Biochemist: The target is a TlpA disulfide reductase family protein from Oxalobacteraceae, and the sequence used may be just one domain of it. Proteins of this family have a thioredoxin-like fold and typically act in thiol-disulfide chemistry. The binder is a nanobody, and both chains are numbered sequentially from their first residue.
Target sequence: MTMTLPDSKGQPQKLSQWQGKFLVVNFWATWCAPCVQEMPELSALQNELAAKNIQLLGLGIDSPGNIAEFAEKYKITYPLFAAGMEGTELSRQLGNQAGGLPFTVLIAPDGSLVKSYLGRLKMDELRADITKLTM
Starting nanobody: QVQLQESGGGLVQPGGSLRLSCTASESISTMGTIGWYRQISGKERELVARIRIFFGDIDYSDSVKGRFTITRDNTKNTVYLQMNSLKRGDTAVYYCNARATINYRREDIWGQGTQVTVSS

The predicted pose of the binder on its target:
Amino acid sequence: MTMTLPDSKGQPQKLSQWQGKFLVVNFWATWCAPCVQEMPELSALQNELAAKNIQLLGLGIDSPGNIAEFAEKYKITYPLFAAGMEGTELSRQLGNQAGGLPFTVLIAPDGSLVKSYLGRLKMDELRADITKLTM
Amino acid sequence: QVQLQESGGGLVQPGGSLRLSCTASESISTMGTIGWYRQISGKERELVARIRIFFGDIDYSDSVKGRFTITRDNTKNTVYLQMNSLKRGDTAVYYCNARATINYRREDIWGQGTQVTVSS
Repeated sequence: MTMTLPDSKGQPQKLSQWQGKFLVVNFWATWCAPCVQEMPELSALQNELAAKNIQLLGLGIDSPGNIAEFAEKYKITYPLFAAGMEGTELSRQLGNQAGGLPFTVLIAPDGSLVKSYLGRLKMDELRADITKLTM
Repeated sequence: QVQLQESGGGLVQPGGSLRLSCTASESISTMGTIGWYRQISGKERELVARIRIFFGDIDYSDSVKGRFTITRDNTKNTVYLQMNSLKRGDTAVYYCNARATINYRREDIWGQGTQVTVSS
């Protein structure tokens, strides 16, 4: 069974649709201040990521409605999903045992975890790591 | 270095069942894929069943669909292959395989193999 999450419109989406790409997967919530602070920076980075065939995904520990309102208010340009308990469990399996937010992982095209980041991202560090992936 | 240890092979009659286990020395939750291949005597190693860990997708070869089931237990770093309705043609050495990205490079990791013999 593939992982399926509601998008911001509440429509179920299979995450396997992004199989074969490098992924930047960001776990966040609308009530998480450092998450909210970094997401516009991530949205601005999306064009640079897309040029390198890297897909940014936001897995929100929140309701689809809250995520939709947030995305409209803050003009978030990358796909967001309501991850709920499935997203919390996935985050823990990927090394986020305490469940802290924000939590970000780099996923290779074969699905393996390349790196994780707990807490607010340092965009220069993220860019440097992405450069290593695209060399 | 990640190591894989298989167990559960043996002799079984046609129509019987076996359960193979593969335990990894590190977490399987961060691997790209983990699963089973087999080598029938005189043939190349072939896919049996594979889990894409992050996405949750499972691939089965056509020859085992409906008879074999792959499952995982992340807390034990173990993947299982339940083999039901075994046929003589399932006789092979079964290998656990994991594919992971280590130091930004893809690596294939193989176990030592476990013999499954289906014979009356």
Which part of the target does the nanobody sit on, and how does it hold on there?

Structural biologist: On the target, the site combines helix residues (L15, S16, W18; L90, Q93, L94; D129, K132, L133), strand residues (L23, V25, L106, I107, V114, K115) and loops, chiefly A108 to L113 and the chain's start. Much of it is greasy, but D110 puts a negative charge in the loop. In the starting model, the binder's CDR1 places S29 against Q93 and pairs T30 with L113, backbone to backbone. In CDR2, R52 lies on Q19, F54 on L90, I107 and G111, and F55 on L15, S16, Q19 and L23, with a backbone hydrogen bond to M3. In CDR3, T101 bonds to S112 and rests on A108 and V114, while Y104 covers V114, K132 and L133. No affinity has been measured here: structures and outcomes alike are computed.

Biochemist: Take R52E/T101S first. In CDR2 a positive side chain becomes negative; in CDR3 threonine loses a methyl group but keeps its hydroxyl. How does the variant compare with the parent, the starting design?

Structural biologist: It underperforms by a wide margin in silico, so the parent stays as it was. Before the change, R52 packs against target Q19, and T101 packs on A108 and V114 and hydrogen-bonds to S112 through both backbone and side chain. The variant's predicted placement is too uncertain to read new contacts from. With two substitutions made together, the loss can't be assigned to either.

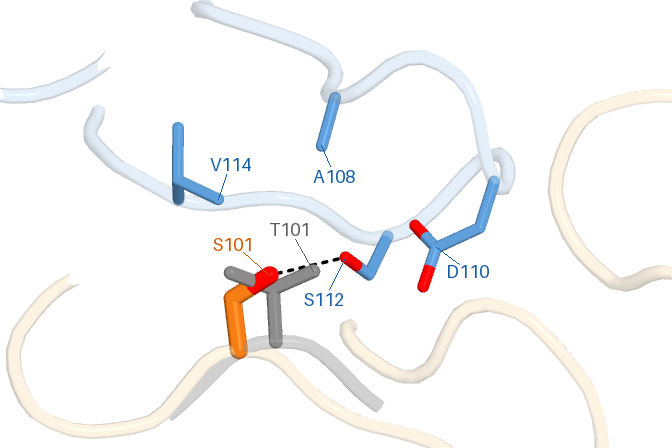
T101S in close-up, with the old side chain in gray, the new one in orange and target residues A108, D110, S112 and V114 in blue. In every panel, a dashed line is a polar contact in that particular model; the text goes by what most predictions agree on, which may be fewer bonds.

Biochemist: Next is R106E, a charge reversal in CDR3 on the unchanged parent.

Structural biologist: This is a predicted gain, and E106 is carried forward. The local contacts don't explain it. R106 has only slight contact with target D110, and E106 brings a second negative charge near that aspartate, which alone should be unfavorable. Elsewhere, S29 gains a hydrogen bond to the backbone of Q93, G32 gains one from its own backbone to S112, and F54 reaches V25. Against that, T101 loses its side-chain bond to S112, and Y104 loses V114.

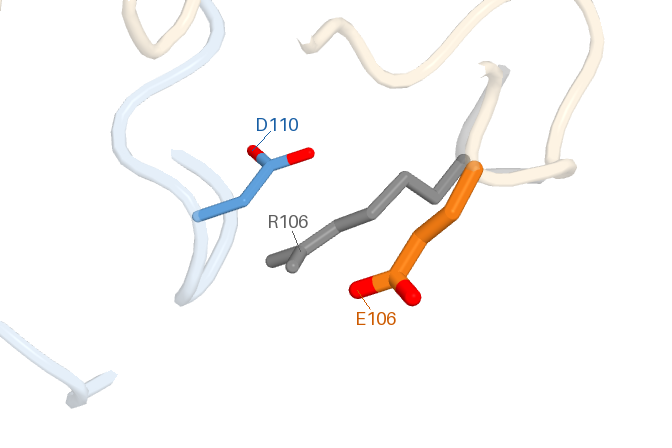
R106E in close-up, shown with target residue D110.

Biochemist: The parent now has E106. What does G32A do, adding a single methyl group in CDR1?

Structural biologist: It is predicted to be neutral, so G32 is kept. The glycine's backbone hydrogen-bonds to target S112. In the variant that bond is no longer seen, but A32 packs on D110, G111 and S112. The new packing may offset the lost bond.

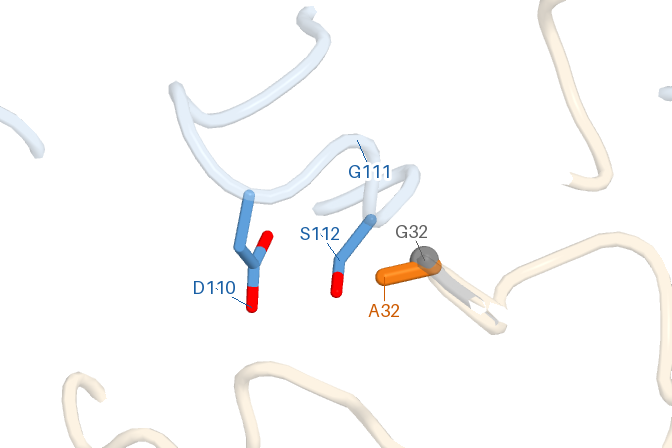
G32A in close-up, shown with target residues D110, G111 and S112.

Biochemist: And G32Q, which puts a long polar side chain at the same position?

Structural biologist: A large predicted loss; the glycine stays. The parent has the same backbone bond to S112, but the glutamine variant has no reliable predicted pose, so its contacts are unknown. Size is a plausible reason: the methyl of alanine is tolerated here, while a much bulkier chain may not fit against the loop.

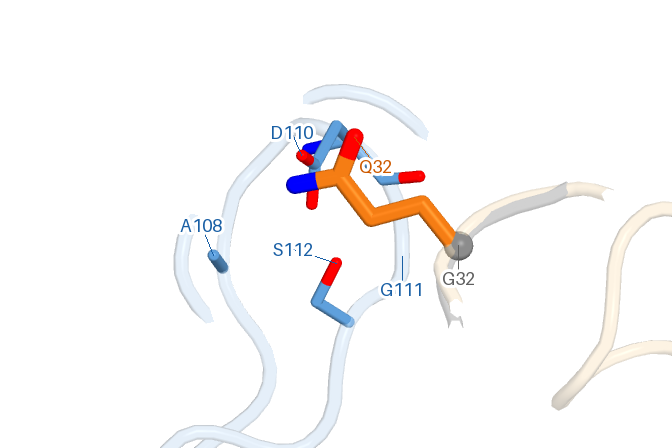
G32Q laid onto the earlier design's pose, shown with target residues A108, D110, G111 and S112.

Biochemist: Now F54W in CDR2, one aromatic exchanged for a larger one.

Structural biologist: The variant is predicted to weaken binding greatly, and F54 remains. In the parent, F54 packs among M3, V25, L94 and I107 of the target, a thoroughly greasy setting. The tryptophan version gives no dependable placement. Its extra bulk may be too much for a space that phenylalanine fills, though without a trusted pose that remains a guess.

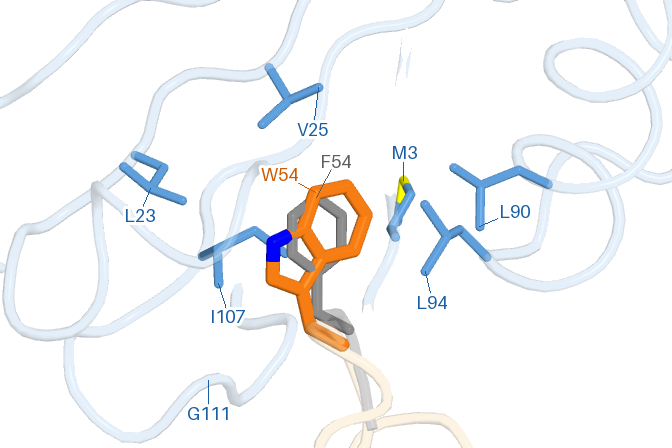
F54W in close-up, shown with target residues M3, L23, V25, L90, L94, I107 and G111.

Biochemist: Back to position 52, with R52I. A long charged chain becomes a compact, greasy one.

Structural biologist: This one underperforms in silico, by a clear but not extreme margin, so R52 is retained. The arginine hydrogen-bonds to target Q19; isoleucine still packs on Q19 but cannot make that bond with its side chain. S29 also loses its hydrogen bond to the backbone of Q93. Less polar bonding at the site is the likely reason.

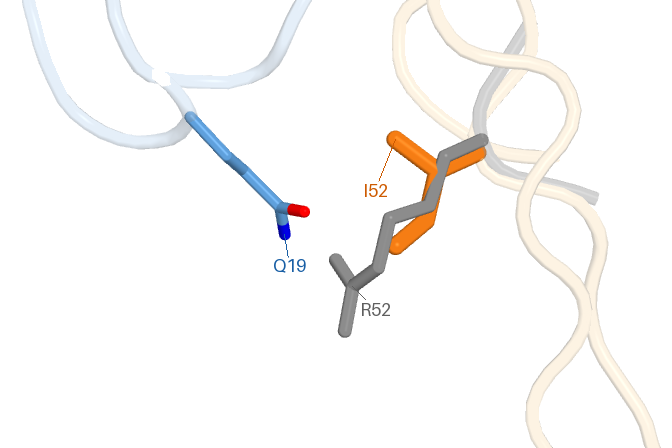
R52I in close-up, shown with target residue Q19.

Biochemist: What about A100S/Y104K, both in CDR3? One adds a small hydroxyl, the other trades an aromatic ring for a flexible positive chain.

Structural biologist: A predicted loss, so neither is carried forward. Position 100 makes only slight contact with D110 and S112 in both versions. Y104 packs on K132 and L133; K104 instead packs on L133 and M135 and hydrogen-bonds to the backbone of M135. S29 and F54 pick up some packing too, so the variant loses despite several new contacts. Giving up an aromatic ring for a positive charge near K132 may count against it, but the pair was not separated.

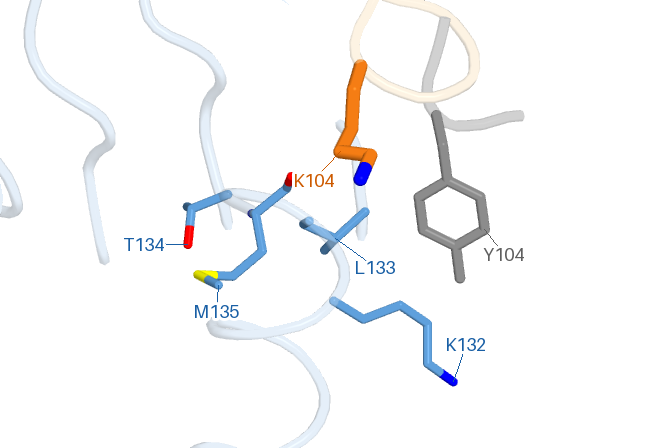
Y104K in close-up, shown with target residues K132, L133, T134 and M135.

Biochemist: Then F55Y/Y104F, which adds a hydroxyl to one aromatic ring and removes one from another.

Structural biologist: It is predicted to be strongly deleterious, and the parent keeps F55 and Y104. Oddly, the listed contacts at both positions are unchanged: residue 55 still covers L15, S16, Q19 and L23 and keeps its backbone bond to M3, and residue 104 still packs on K132 and L133. The only loss is F54's contact with V25. That hardly accounts for so large a drop, and this variant alone can't say which substitution is responsible.

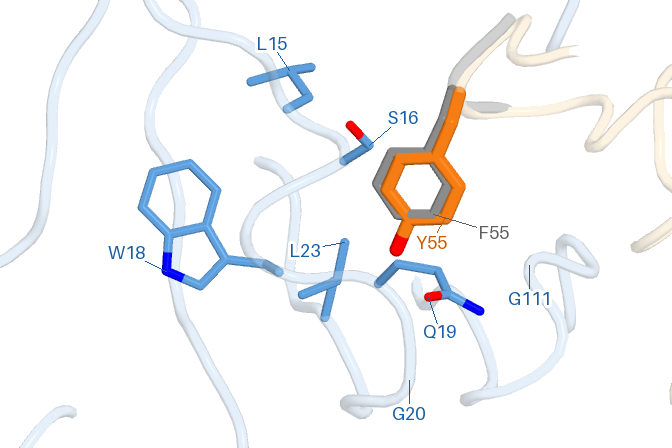
F55Y in close-up, shown with target residues L15, S16, W18, Q19, G20, L23 and G111.

Biochemist: Consider E106I, where the acid gained earlier becomes a greasy side chain.

Structural biologist: A large predicted loss, so E106 stays. The glutamate sits close to D110 despite the like charge, whereas isoleucine hardly contacts that residue. Removing the charge clash doesn't help in the model. Perhaps a polar group suits this spot by the loop better than a greasy one, but the contacts give only thin support.

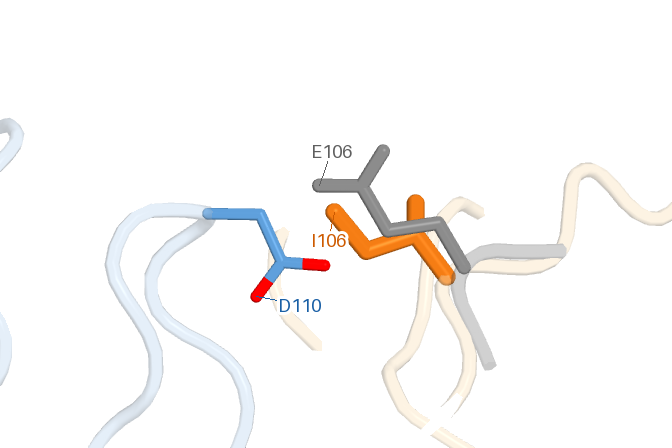
E106I in close-up, shown with target residue D110.

Biochemist: Now R52W/T101S: a broad aromatic ring in CDR2, together with the threonine-to-serine change in CDR3.

Structural biologist: The variant outperforms the parent in silico, and both substitutions are carried forward. R52 had a hydrogen bond to Q19; W52 packs on Q19 and also on D110. T101 bonded to D110 and S112, while S101 bonds to S112 through both backbone and side chain, and both residues pack on V114. F54 gains L15 and L90 but loses I107, S29 trades its hydrogen bond to Q93 for packing, and G32's bond to S112 disappears. The wider reach of tryptophan is a reasonable explanation, but the credit can't be divided between the two.

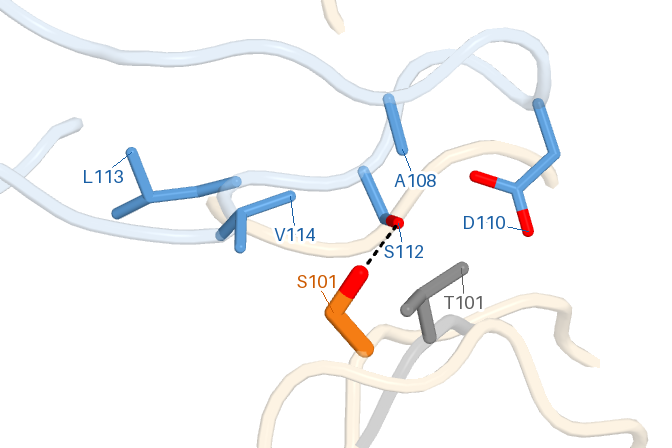
T101S in close-up, shown with target residues A108, D110, S112, L113 and V114.

Biochemist: With W52, S101 and E106 in the parent, what follows from R99Y? It replaces a positive CDR3 side chain with a neutral aromatic one.

Structural biologist: Predicted binding weakens sharply, so R99 is kept. This arginine packs on D110 and forms a salt bridge with it; tyrosine only grazes that aspartate. S101 also loses its side-chain bond to S112 and its packing on V114, outweighing a regained S29 bond to the backbone of Q93 and new F54 contacts with I107 and G111. The lost charge pairing is the likeliest cause.

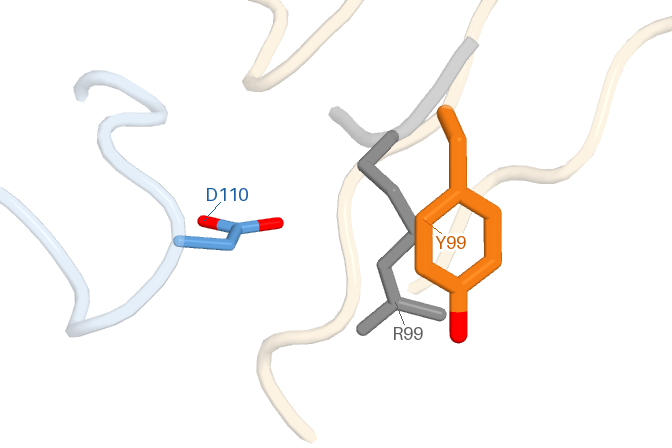
R99Y in close-up, shown with target residue D110.

Biochemist: E106R restores the starting residue, but in the newer parent. How does it do?

Structural biologist: It is a large predicted loss, and E106 remains. Here the glutamate packs on A108 and D110, and its side chain hydrogen-bonds to the backbone of D110, which may outweigh the like charge nearby. R106 barely meets D110, and the salt bridge between R99 and D110 is lost as well. An opposite charge at position 106 therefore doesn't secure a good contact with the aspartate.

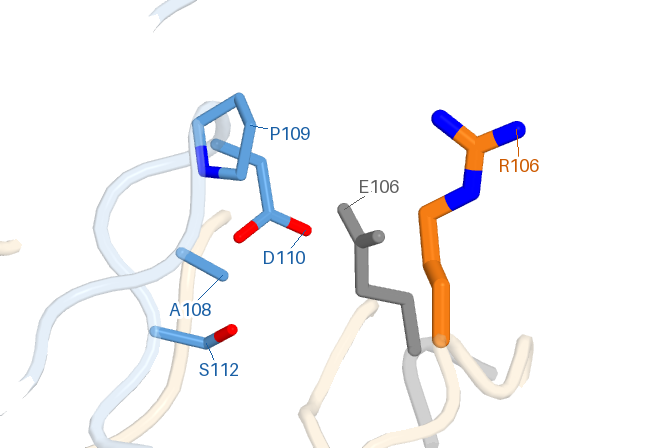
E106R in close-up, shown with target residues A108, P109, D110 and S112.

Biochemist: And W52I, which swaps the new tryptophan for a smaller, non-aromatic side chain?

Structural biologist: It falls far behind the parent in silico, so W52 stays. The tryptophan packs on Q19 and D110; the isoleucine variant has no trustworthy pose to compare. Isoleucine offers less surface and no ring, which probably costs contact here, and it also fared worse than arginine at this position.

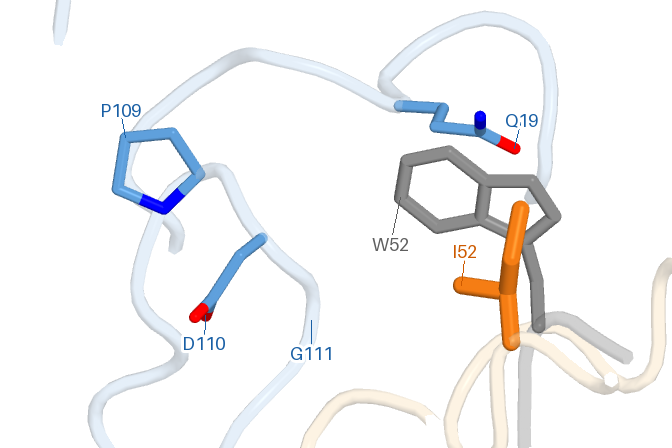
W52I in close-up, shown with target residues Q19, P109, D110 and G111.

Biochemist: Y104F now appears alone, removing just the ring's hydroxyl.

Structural biologist: It is predicted to be beneficial, and F104 joins the parent. Y104 packs on V114 and L133; F104 keeps V114 and packs on D129 and K132 instead of L133. F54 loses V25. Since no hydrogen bond is recorded for the tyrosine's hydroxyl, losing it may cost little. The result also shifts suspicion for the earlier F55Y/Y104F loss toward F55Y, although the parent was different then.

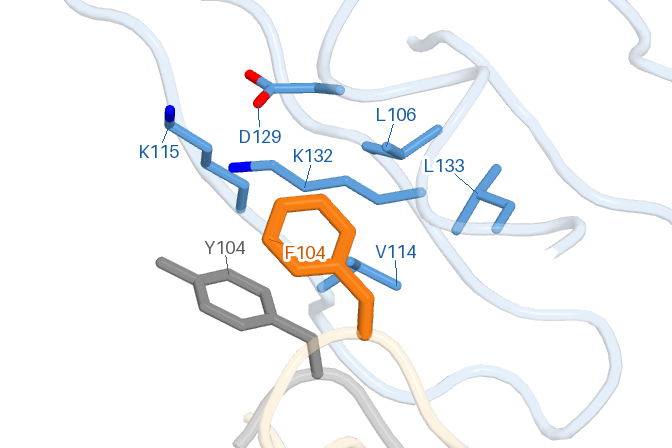
Y104F in close-up, shown with target residues L106, V114, K115, D129, K132 and L133.

Biochemist: What of F55V, a much smaller greasy side chain in CDR2?

Structural biologist: A large predicted loss; F55 is retained. The phenylalanine packs on L15, S16, Q19 and L23, while its backbone pairs with M3. The valine variant yields no confident placement. Valine is still greasy, so the likely shortfall is size: it can't cover as much of the target as the ring does.

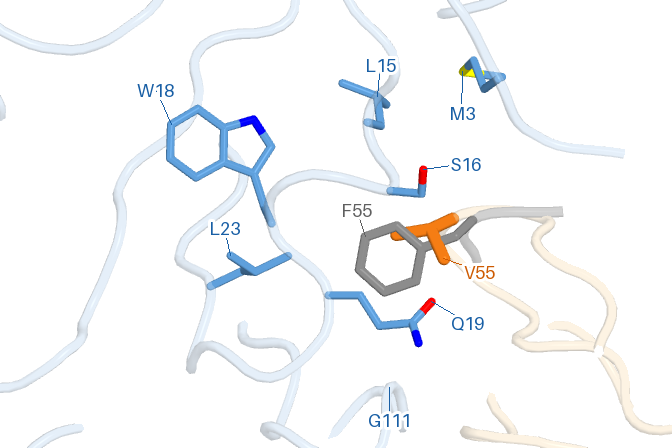
F55V in close-up, shown with target residues M3, L15, S16, W18, Q19, L23 and G111.

Biochemist: Next, F54Y/E106I, adding a hydroxyl to one CDR2 ring and again making position 106 greasy.

Structural biologist: The pair is predicted to be strongly deleterious, and the parent keeps both residues. F54 packs on L15, L90 and L94. E106 packs on A108, P109 and D110 and bonds to the backbone of D110. No reliable pose emerges for the variant. E106I alone already brought a large loss in an earlier parent, so it may explain much of this one; the effect of F54Y remains unknown.

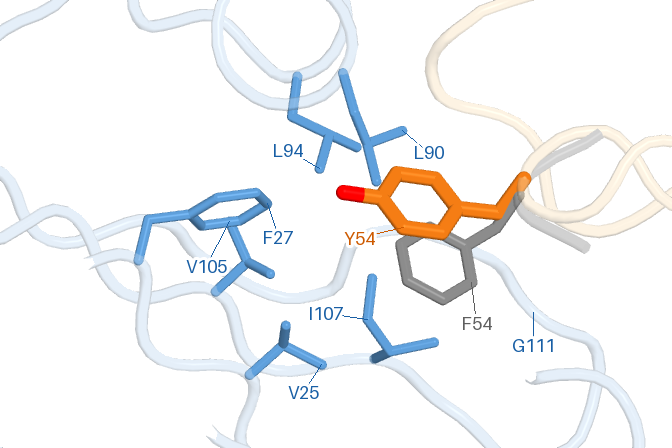
F54Y laid onto the earlier design's pose, shown with target residues V25, F27, L90, L94, V105, I107 and G111.

Biochemist: And F104S, which replaces the ring with a small polar side chain?

Structural biologist: Another large predicted loss, so F104 stays. Phenylalanine packs on V114, D129 and K132, while serine makes only marginal contact with L133. S101 also loses its side-chain bond to S112. The missing bulk and ring are the probable reason.

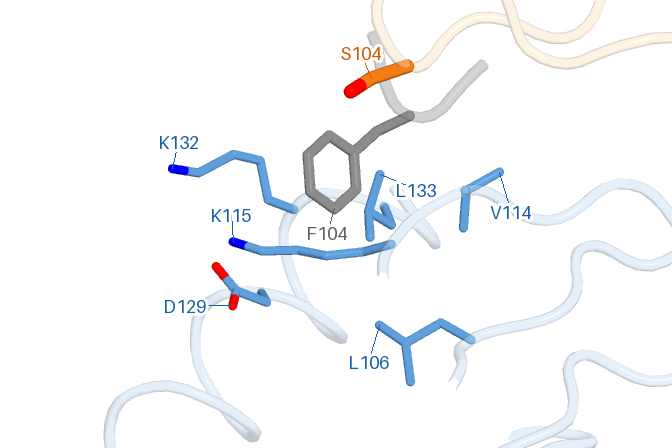
F104S in close-up, shown with target residues L106, V114, K115, D129, K132 and L133.

Biochemist: Which design comes out best overall, then?

Structural biologist: The parent that still stands, which differs from the starting nanobody by R52W, T101S, Y104F and R106E. It is predicted to be far better than the start, with a confidently modelled interface. Besides the contacts already described, D57 bonds to S16 of the target, and R105 to the backbone of M135.
Best design: QVQLQESGGGLVQPGGSLRLSCTASESISTMGTIGWYRQISGKERELVARIWIFFGDIDYSDSVKGRFTITRDNTKNTVYLQMNSLKRGDTAVYYCNARASINFREEDIWGQGTQVTVSS

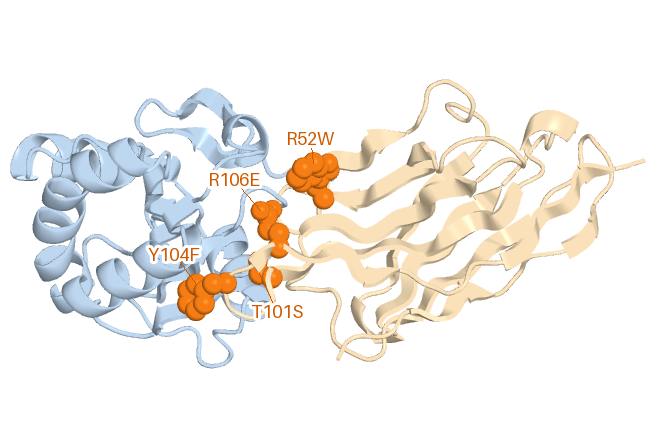
The whole final complex, with the target in pale blue, the binder in pale orange and the side chains that differ from the start as orange spheres.

Biochemist: So what does this target want from a binder?

Structural biologist: The predictions favor large aromatic side chains over the greasy surface. Phenylalanine at 55 covers L15 and L23; valine there is predicted to be much worse, and tyrosine is suspect, though tested only in a pair. Phenylalanine at 54 suits the leucines L15, L90 and L94, and tryptophan is disfavored. At 104, phenylalanine does better than tyrosine and far better than serine; lysine also lost, but alongside A100S.

Around the loop, D110 favors a positive partner at 99, where arginine forms a salt bridge. That doesn't extend to every neighbor: at 106, glutamate beats both arginine and isoleucine, perhaps through its bond to the loop's backbone. At 52, tryptophan looks best, with the caution that it arrived with T101S. Isoleucine is disfavored there, and glutamate is doubtful because it was tried only in a pair. Serine at 101 bonds well to S112, but its own effect was never isolated.

Position 32 should stay small: alanine matches glycine, while glutamine is predicted to cost a great deal. The things to avoid, then, are bulk at 32, shrinking the rings at 55 and 104, and giving up the arginine at 99 or the glutamate at 106.